The target is a homolog of the co-chaperone HscB from Gammaproteobacteria. Its site is mostly helical, with exposed hydrophobic side chains set among arginines and glutamates.

Target sequence: MSEASGPDYFGLFGLPESFEVDTEALAERYRELQREAHPDRHAGGDDRQRRIAVQEAANINEGYRVLKDPVARARHLLERRGLPMNDETDTTMDPSFLMQQMELREQLAAVRQADDPFAALEDLRRTVDGAAREQREALAADFADGSQEALERAREGVRKLQFLQKLAAEADAVDEDLTEAS

The binder, a nanobody, starts as: EVQLVESGGGLVKPGGSLRLSCAASGFTFELRAMAWFRQAPGKEREFVSAIARDGGTYYADSVKGRFTISRDNAKNSLYLQMNSLRAEDTAVYYCAALRLARKYSTDPEDYLYWGQGTLVTVSS

Structure prediction before any mutation:
Amino acid sequence: MSEASGPDYFGLFGLPESFEVDTEALAERYRELQREAHPDRHAGGDDRQRRIAVQEAANINEGYRVLKDPVARARHLLERRGLPMNDETDTTMDPSFLMQQMELREQLAAVRQADDPFAALEDLRRTVDGAAREQREALAADFADGSQEALERAREGVRKLQFLQKLAAEADAVDEDLTEAS
Amino acid sequence: EVQLVESGGGLVKPGGSLRLSCAASGFTFELRAMAWFRQAPGKEREFVSAIARDGGTYYADSVKGRFTISRDNAKNSLYLQMNSLRAEDTAVYYCAALRLARKYSTDPEDYLYWGQGTLVTVSS
């Protein structure tokens, strides 16, 4: 286990270091810490106290952003385990992932031209959401395993989950466009 | 409102013992490392002891083996057991709470919340 050289967001919120996070506990801790760090609590303090409070508030906000999102959370976990992701230099390509990516991209591109675009979009979202759920379950298993091999699988799993989340956001944008046009 | 309130100071003869307490309120006690600092007349505030949130303890060389720091998260309280007291231990003792995301620090500038202090006088 490598010593972490960057921030420890799990420690910041007093949560176990794991992929599965109690999101209600995270949100409650975030609200508590935000109240403590609020500028009004330190308005009468000296410059040092106010500077620390500002730095704490920023750290709390970043930690919450990272831990509430499964992709960012997994990237943070990998970094803490000494396996940071490098999107620019990682060239490993899983053929089944590439096939899935192509199929989902084709489905999205076809939505606007379908006989019933809202039905096509619903089918796409169901497929994307199911794949994302399966990928989150796989990530949870890989991080629980914790072996070097499992963490390497998790690196690929994060890329897949990130793609699925991006595609879901693009599908939502198309849904909004179609709704406004109707 | 954050408060750190020290108690247990007083006059004691060399070789004696005192137990300091610090009652904390208004912040998330269990997520912060806590420390004791002291300030003798005419001197700068100096580190005495710290306890990390995971229970790890740290001591200035001058007090190792004589002082014991502890905490009780259920009571939001910090303690310092001081044994084998010496004239050099005479000072105002302060309870302090460390900024988040640090394990401990000997630098007073890293401490966000401070108590008003309790006087310890070691004199024959």

Every structure and outcome here is computed, and no affinity is measured. Numbering is sequential along each chain rather than by an antibody scheme, and residues belong to the binder unless marked as the target's. Each round is compared with the current lead, initially the starting design.

## Round 1

L31 in CDR1 rests against target F13, R29 and L33. In CDR3, L100 contacts target L12 and E56, and Y113 meets target H42. Does L31->M + L100->I + Y113->T make the binder attach better?

Result: No, it is predicted to attach far less well. No reliable pose emerges. Reshaping three packing residues may spoil the fit, but none can be singled out.

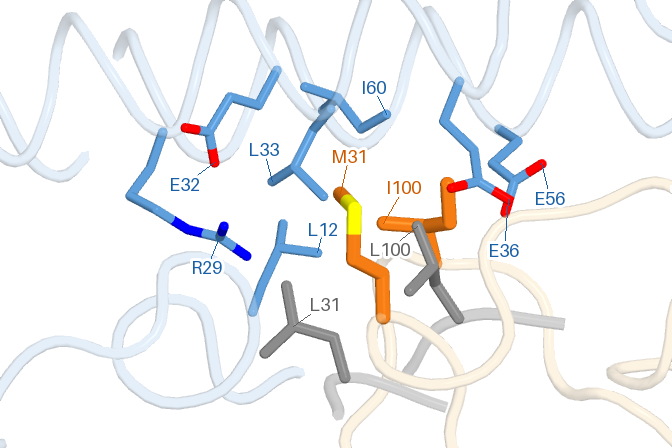
L100->I and L31->M near target L12, L33 and E56, with old side chains gray, new ones orange and target residues blue. In every panel, a dashed line is a polar contact in that particular model; some don't hold up in repeat predictions, and the text doesn't count them.

## Round 2

R53 in CDR2 hydrogen-bonds to the backbone of target G11, while Y111 in CDR3 bonds through its own backbone to target R48. How does binding shift, if at all, with R53->Y + Y111->Q?

Result: Predicted binding shifts sharply downward. The binder's placement is uncertain. Possibly a rigid tyrosine cannot reproduce the flexible arginine's hydrogen bond.

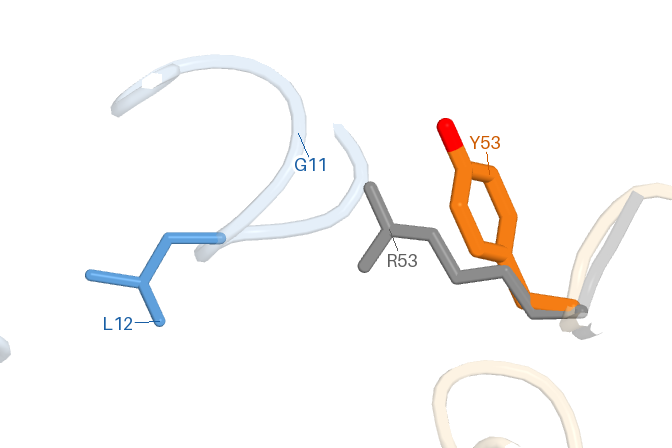
R53->Y, overlaid on the earlier pose, beside target G11 and L12.

## Round 3

G26 makes a backbone hydrogen bond to target R41, P108 grazes target R48, and L112 lies against target H42, Q49 and I52. What verdict describes the effect of G26->H + P108->W + L112->A?

Result: Improvement, as predicted, and all three replacements enter the current lead. H26 keeps the backbone bond, W108 leans on target R48, and A112 retains only target I52. F27 and Y113 gain contacts with target E36, and T28 with target L33, while E109 loses its packing and salt bridge with target R48. Tryptophan's broad ring suits arginine's flat charged group and may help, though its share is not isolated.

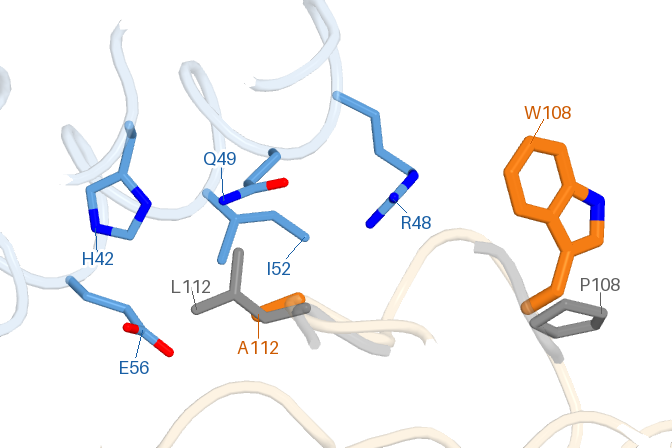
L112->A and P108->W near target H42, R48, Q49 and I52.

## Round 4

L31 now touches target R29 and L33. What consequence does L31->V have for binding?

Result: Modelled binding becomes much weaker. There is no dependable pose to inspect. With the rest of this binder as it stands, the shorter valine may leave too little hydrophobic contact.

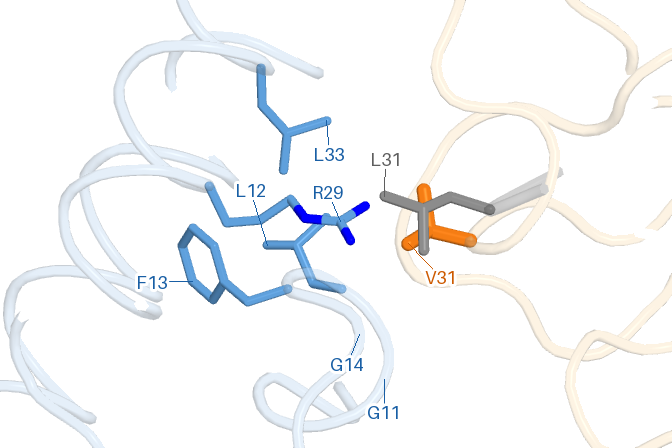
L31->V among target L12, F13, R29 and L33.

## Round 5

T28 hydrogen-bonds to target E36 and, like L31, contacts target L33. D110 only brushes target I52. Would T28->K + L31->E + D110->L be preferred over the current lead?

Result: No, the current lead is predicted to bind far better. The variant cannot be placed reliably, perhaps because two new charges sit beside a hydrophobic patch, where shedding water is costly.

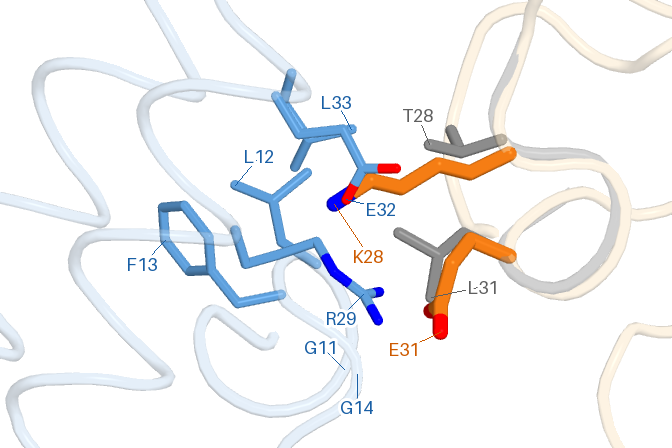
T28->K and L31->E, overlaid on the earlier pose, near target R29, E32 and L33.

## Round 6

R32 forms salt bridges with target E36 and E56. R99 hydrogen-bonds to target Q55, close to the like charge of target R51. Does the binder attach better after R32->F + R99->A?

Result: No, computed attachment is far poorer. No convincing complex is found. Any relief from repulsion is probably outweighed by the lost salt bridges and hydrogen bond.

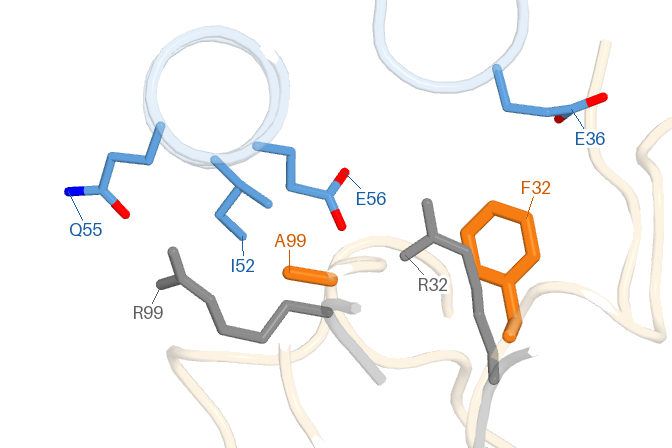
R99->A and R32->F with target E36, I52, Q55 and E56.

## Round 7

E30 pairs with target R29, D110 skims target I52, and Y113 hydrogen-bonds to target E36 while touching target H42 and Q49. Which way, if any, does E30->A + D110->S + Y113->R shift binding?

Result: It shifts steeply downward in the prediction. The pose is unresolved, and giving up both a salt bridge and an aromatic contact is a plausible cause.

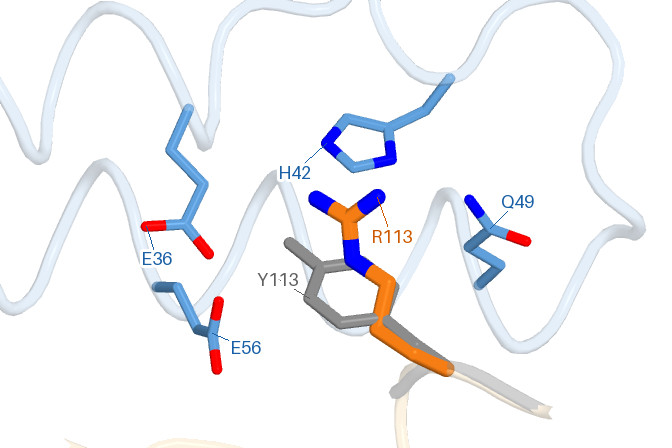
Y113->R, overlaid on the earlier pose, near target E36, H42 and Q49.

## Round 8

A101 in CDR3 scarcely reaches target L12 and N59. What does A101->L bring?

Result: Improvement in predicted binding, so L101 joins the current lead. It nestles against target P7, D8, L12 and N59. This single replacement earns the credit, probably because leucine fills space that alanine's methyl group leaves empty.

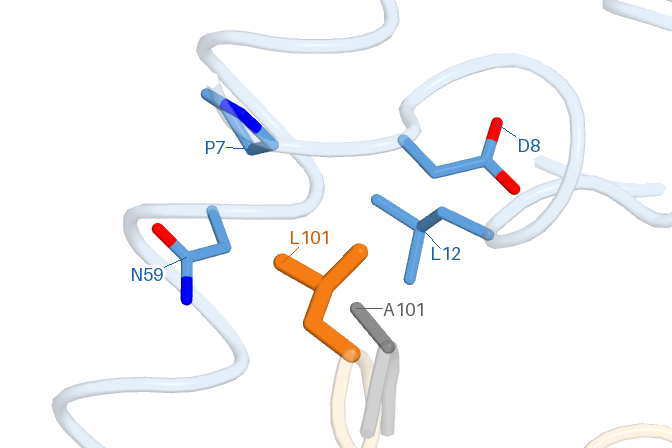
A101->L beside target P7, D8, L12 and N59.

## Round 9

L101 holds those contacts, E109 lightly touches target R48, R51 and I52, and the backbone of Y111 bonds to target R48. What does L101->I + E109->D + Y111->R do to binding?

Result: Binding is expected to become much weaker. No trustworthy pose remains. Isoleucine branches nearer the backbone and may fit poorly, or the new arginine may repel target R48 and R51.

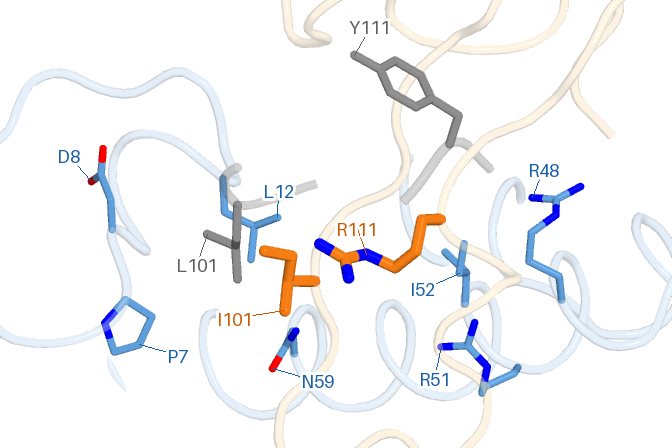
L101->I and Y111->R, overlaid on the earlier pose, near target L12, R48 and R51.

## Round 10

F27 lies against target E36, and D110 grazes target I52. L100 contacts target L12 and E56, with a backbone hydrogen bond to the latter. Would F27->Y + L100->V + D110->Y be favored over the current lead?

Result: No, the prediction strongly favors the current lead. The variant's placement is doubtful. Valine may fall short of leucine's reach, although either tyrosine could also interfere.

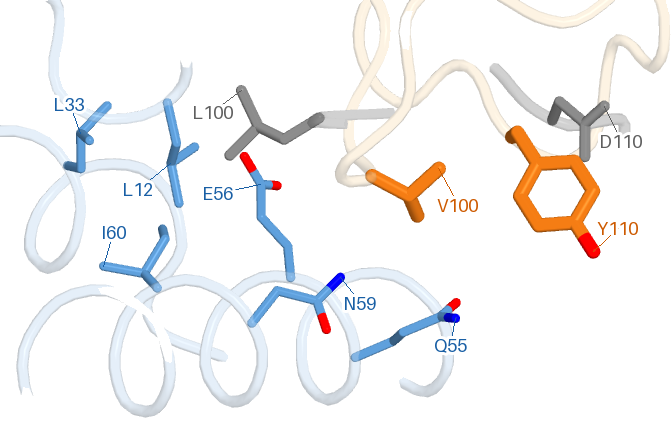
L100->V and D110->Y with target L12, Q55, E56 and I60.

## Round 11

H26 bonds through its backbone to target R41, and R32 bridges target E36 and E56. Does H26->G + R32->Y improve attachment?

Result: No, predicted attachment is far worse, with no reliable pose. Glycine makes the same backbone bond in the starting design, so losing the positive charge at 32 is the likelier cause.

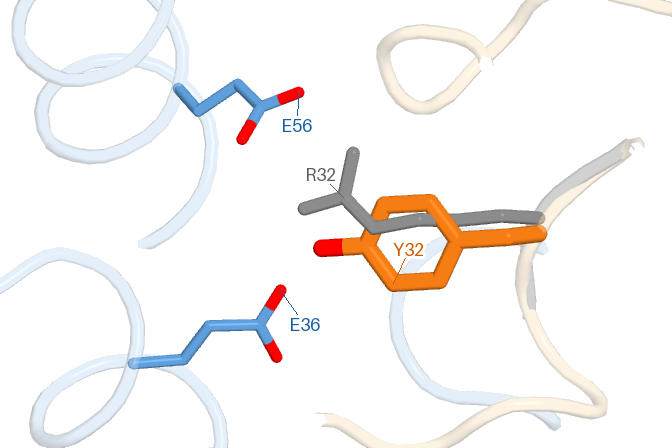
R32->Y, overlaid on the earlier pose, beside target E36 and E56.

## Round 12

R32 pairs with both of those glutamates, L100 meets target L12 and E56, and Y113 engages target E36 and H42. How, if at all, does binding move with R32->E + L100->A + Y113->R?

Result: Computed binding moves far downward. The binder has no clear placement. Glutamate at 32 would likely repel the target's acidic pair, while the other replacements may cost packing.

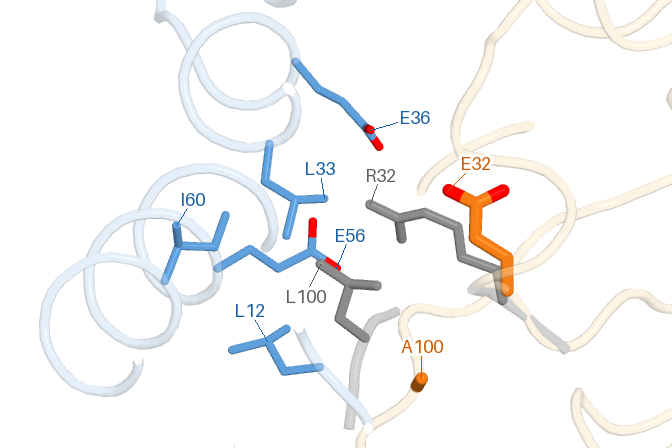
L100->A and R32->E, overlaid on the earlier pose, near target L12, E36 and E56.

## Round 13

A112 touches only target I52. Which word sums up the consequence of A112->L?

Result: None; predicted binding is about the same, and the current lead keeps alanine. Leucine adds contacts with target H42 and Q49, and E109 settles against target R48, but Y113 loses its hydrogen bond to target E36. These changes may roughly cancel.

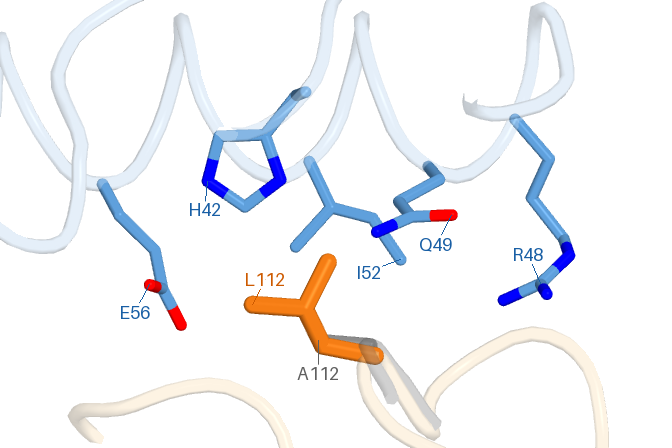
A112->L among target H42, Q49 and I52.

## Round 14

R32 still pairs with target E36 and E56, and Y113 contacts target E36 and H42. What follows for binding from R32->Y + Y113->H?

Result: Modelled binding becomes far weaker, leaving the pose uncertain. Every variant lacking R32 fares badly, which suggests that its charge matters, though it is never replaced alone.

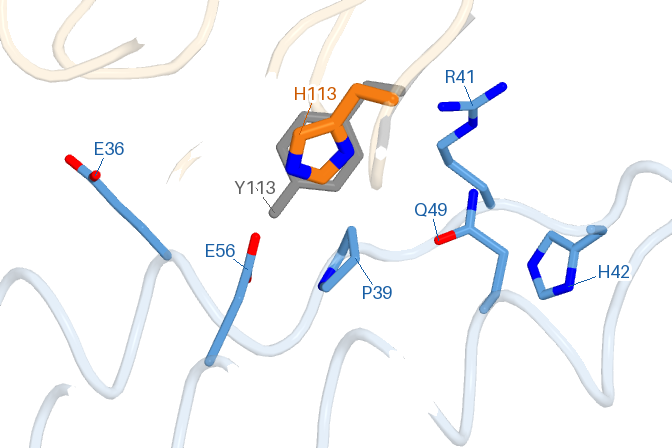
Y113->H near target E36, H42 and Q49.

## Round 15

L31 rests on target R29 and L33, and A112 on target I52. Would L31->V + A112->L be preferred for engaging the target?

Result: Yes, it is predicted to bind better and becomes the current lead. V31 contacts target L12 instead, while L112 covers target H42, Q49 and I52 and adds a backbone hydrogen bond to that glutamine. T28, L101 and E109 gain packing with target R29, Y9 and R48, respectively. F27 and R32 lose their contacts with target E36, and T28 with target E32.

Valine alone is strongly disfavored in round 4, and leucine alone is neutral in round 13. Perhaps L101 and L112 support a slightly different seating in which the smaller valine fits.

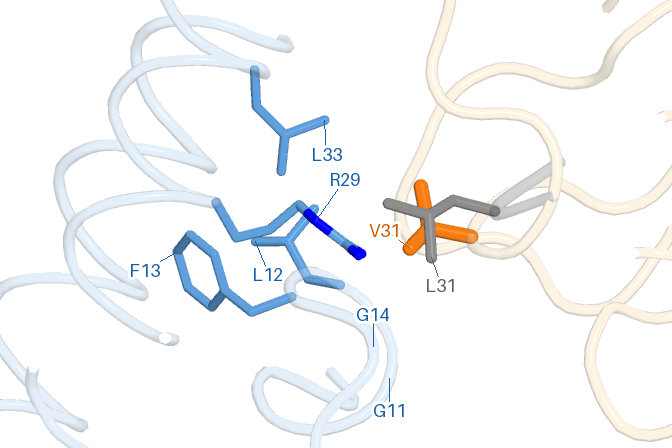
L31->V with target L12, F13, R29 and L33.

## What the target wants

The best design overall comes from round 15. It differs from the start by G26->H + L31->V + A101->L + P108->W and is predicted to bind far better, with a confidently modelled interface.

Final sequence: EVQLVESGGGLVKPGGSLRLSCAASHFTFEVRAMAWFRQAPGKEREFVSAIARDGGTYYADSVKGRFTISRDNAKNSLYLQMNSLRAEDTAVYYCAALRLLRKYSTDWEDYLYWGQGTLVTVSS

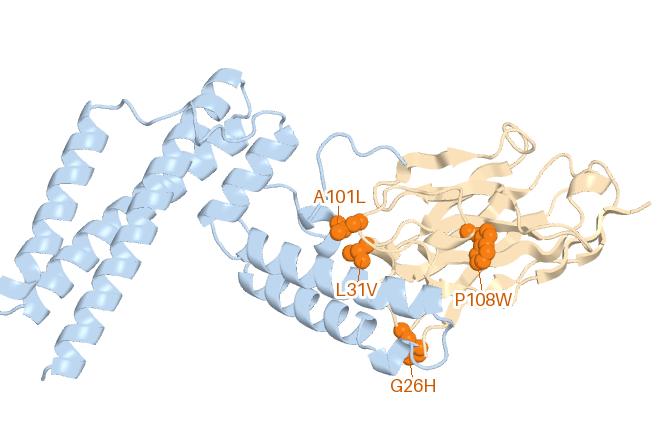
The whole final complex, with the target pale blue, the binder pale orange and side chains that differ from the start as orange spheres.

The predictions favor a hydrophobic cluster around target L12, built from V31, L100 and L101. Leucine at 101 has the most direct support, while valine at 31 helps only in the design carrying both L101 and L112. A second patch places aromatic W108 on target R48, aliphatic L112 on target I52 and aromatic Y113 on target H42.

Around these patches, the predictions favor complementary charges: E30 for target R29, R32 for target E56 and R53 for target D8. Hydrogen bonds join T28 to target E36 and R99 to target Q55, while positions 26, 109 and 111 offer their backbones to target R41 or R48.

The predictions argue against removing or reversing the charge at 32, placing a charge at 31, shortening or rebranching the leucines at 100 and 101, and replacing Y113. Most of these cautions rest on combined replacements, so the blame on any one position remains an inference.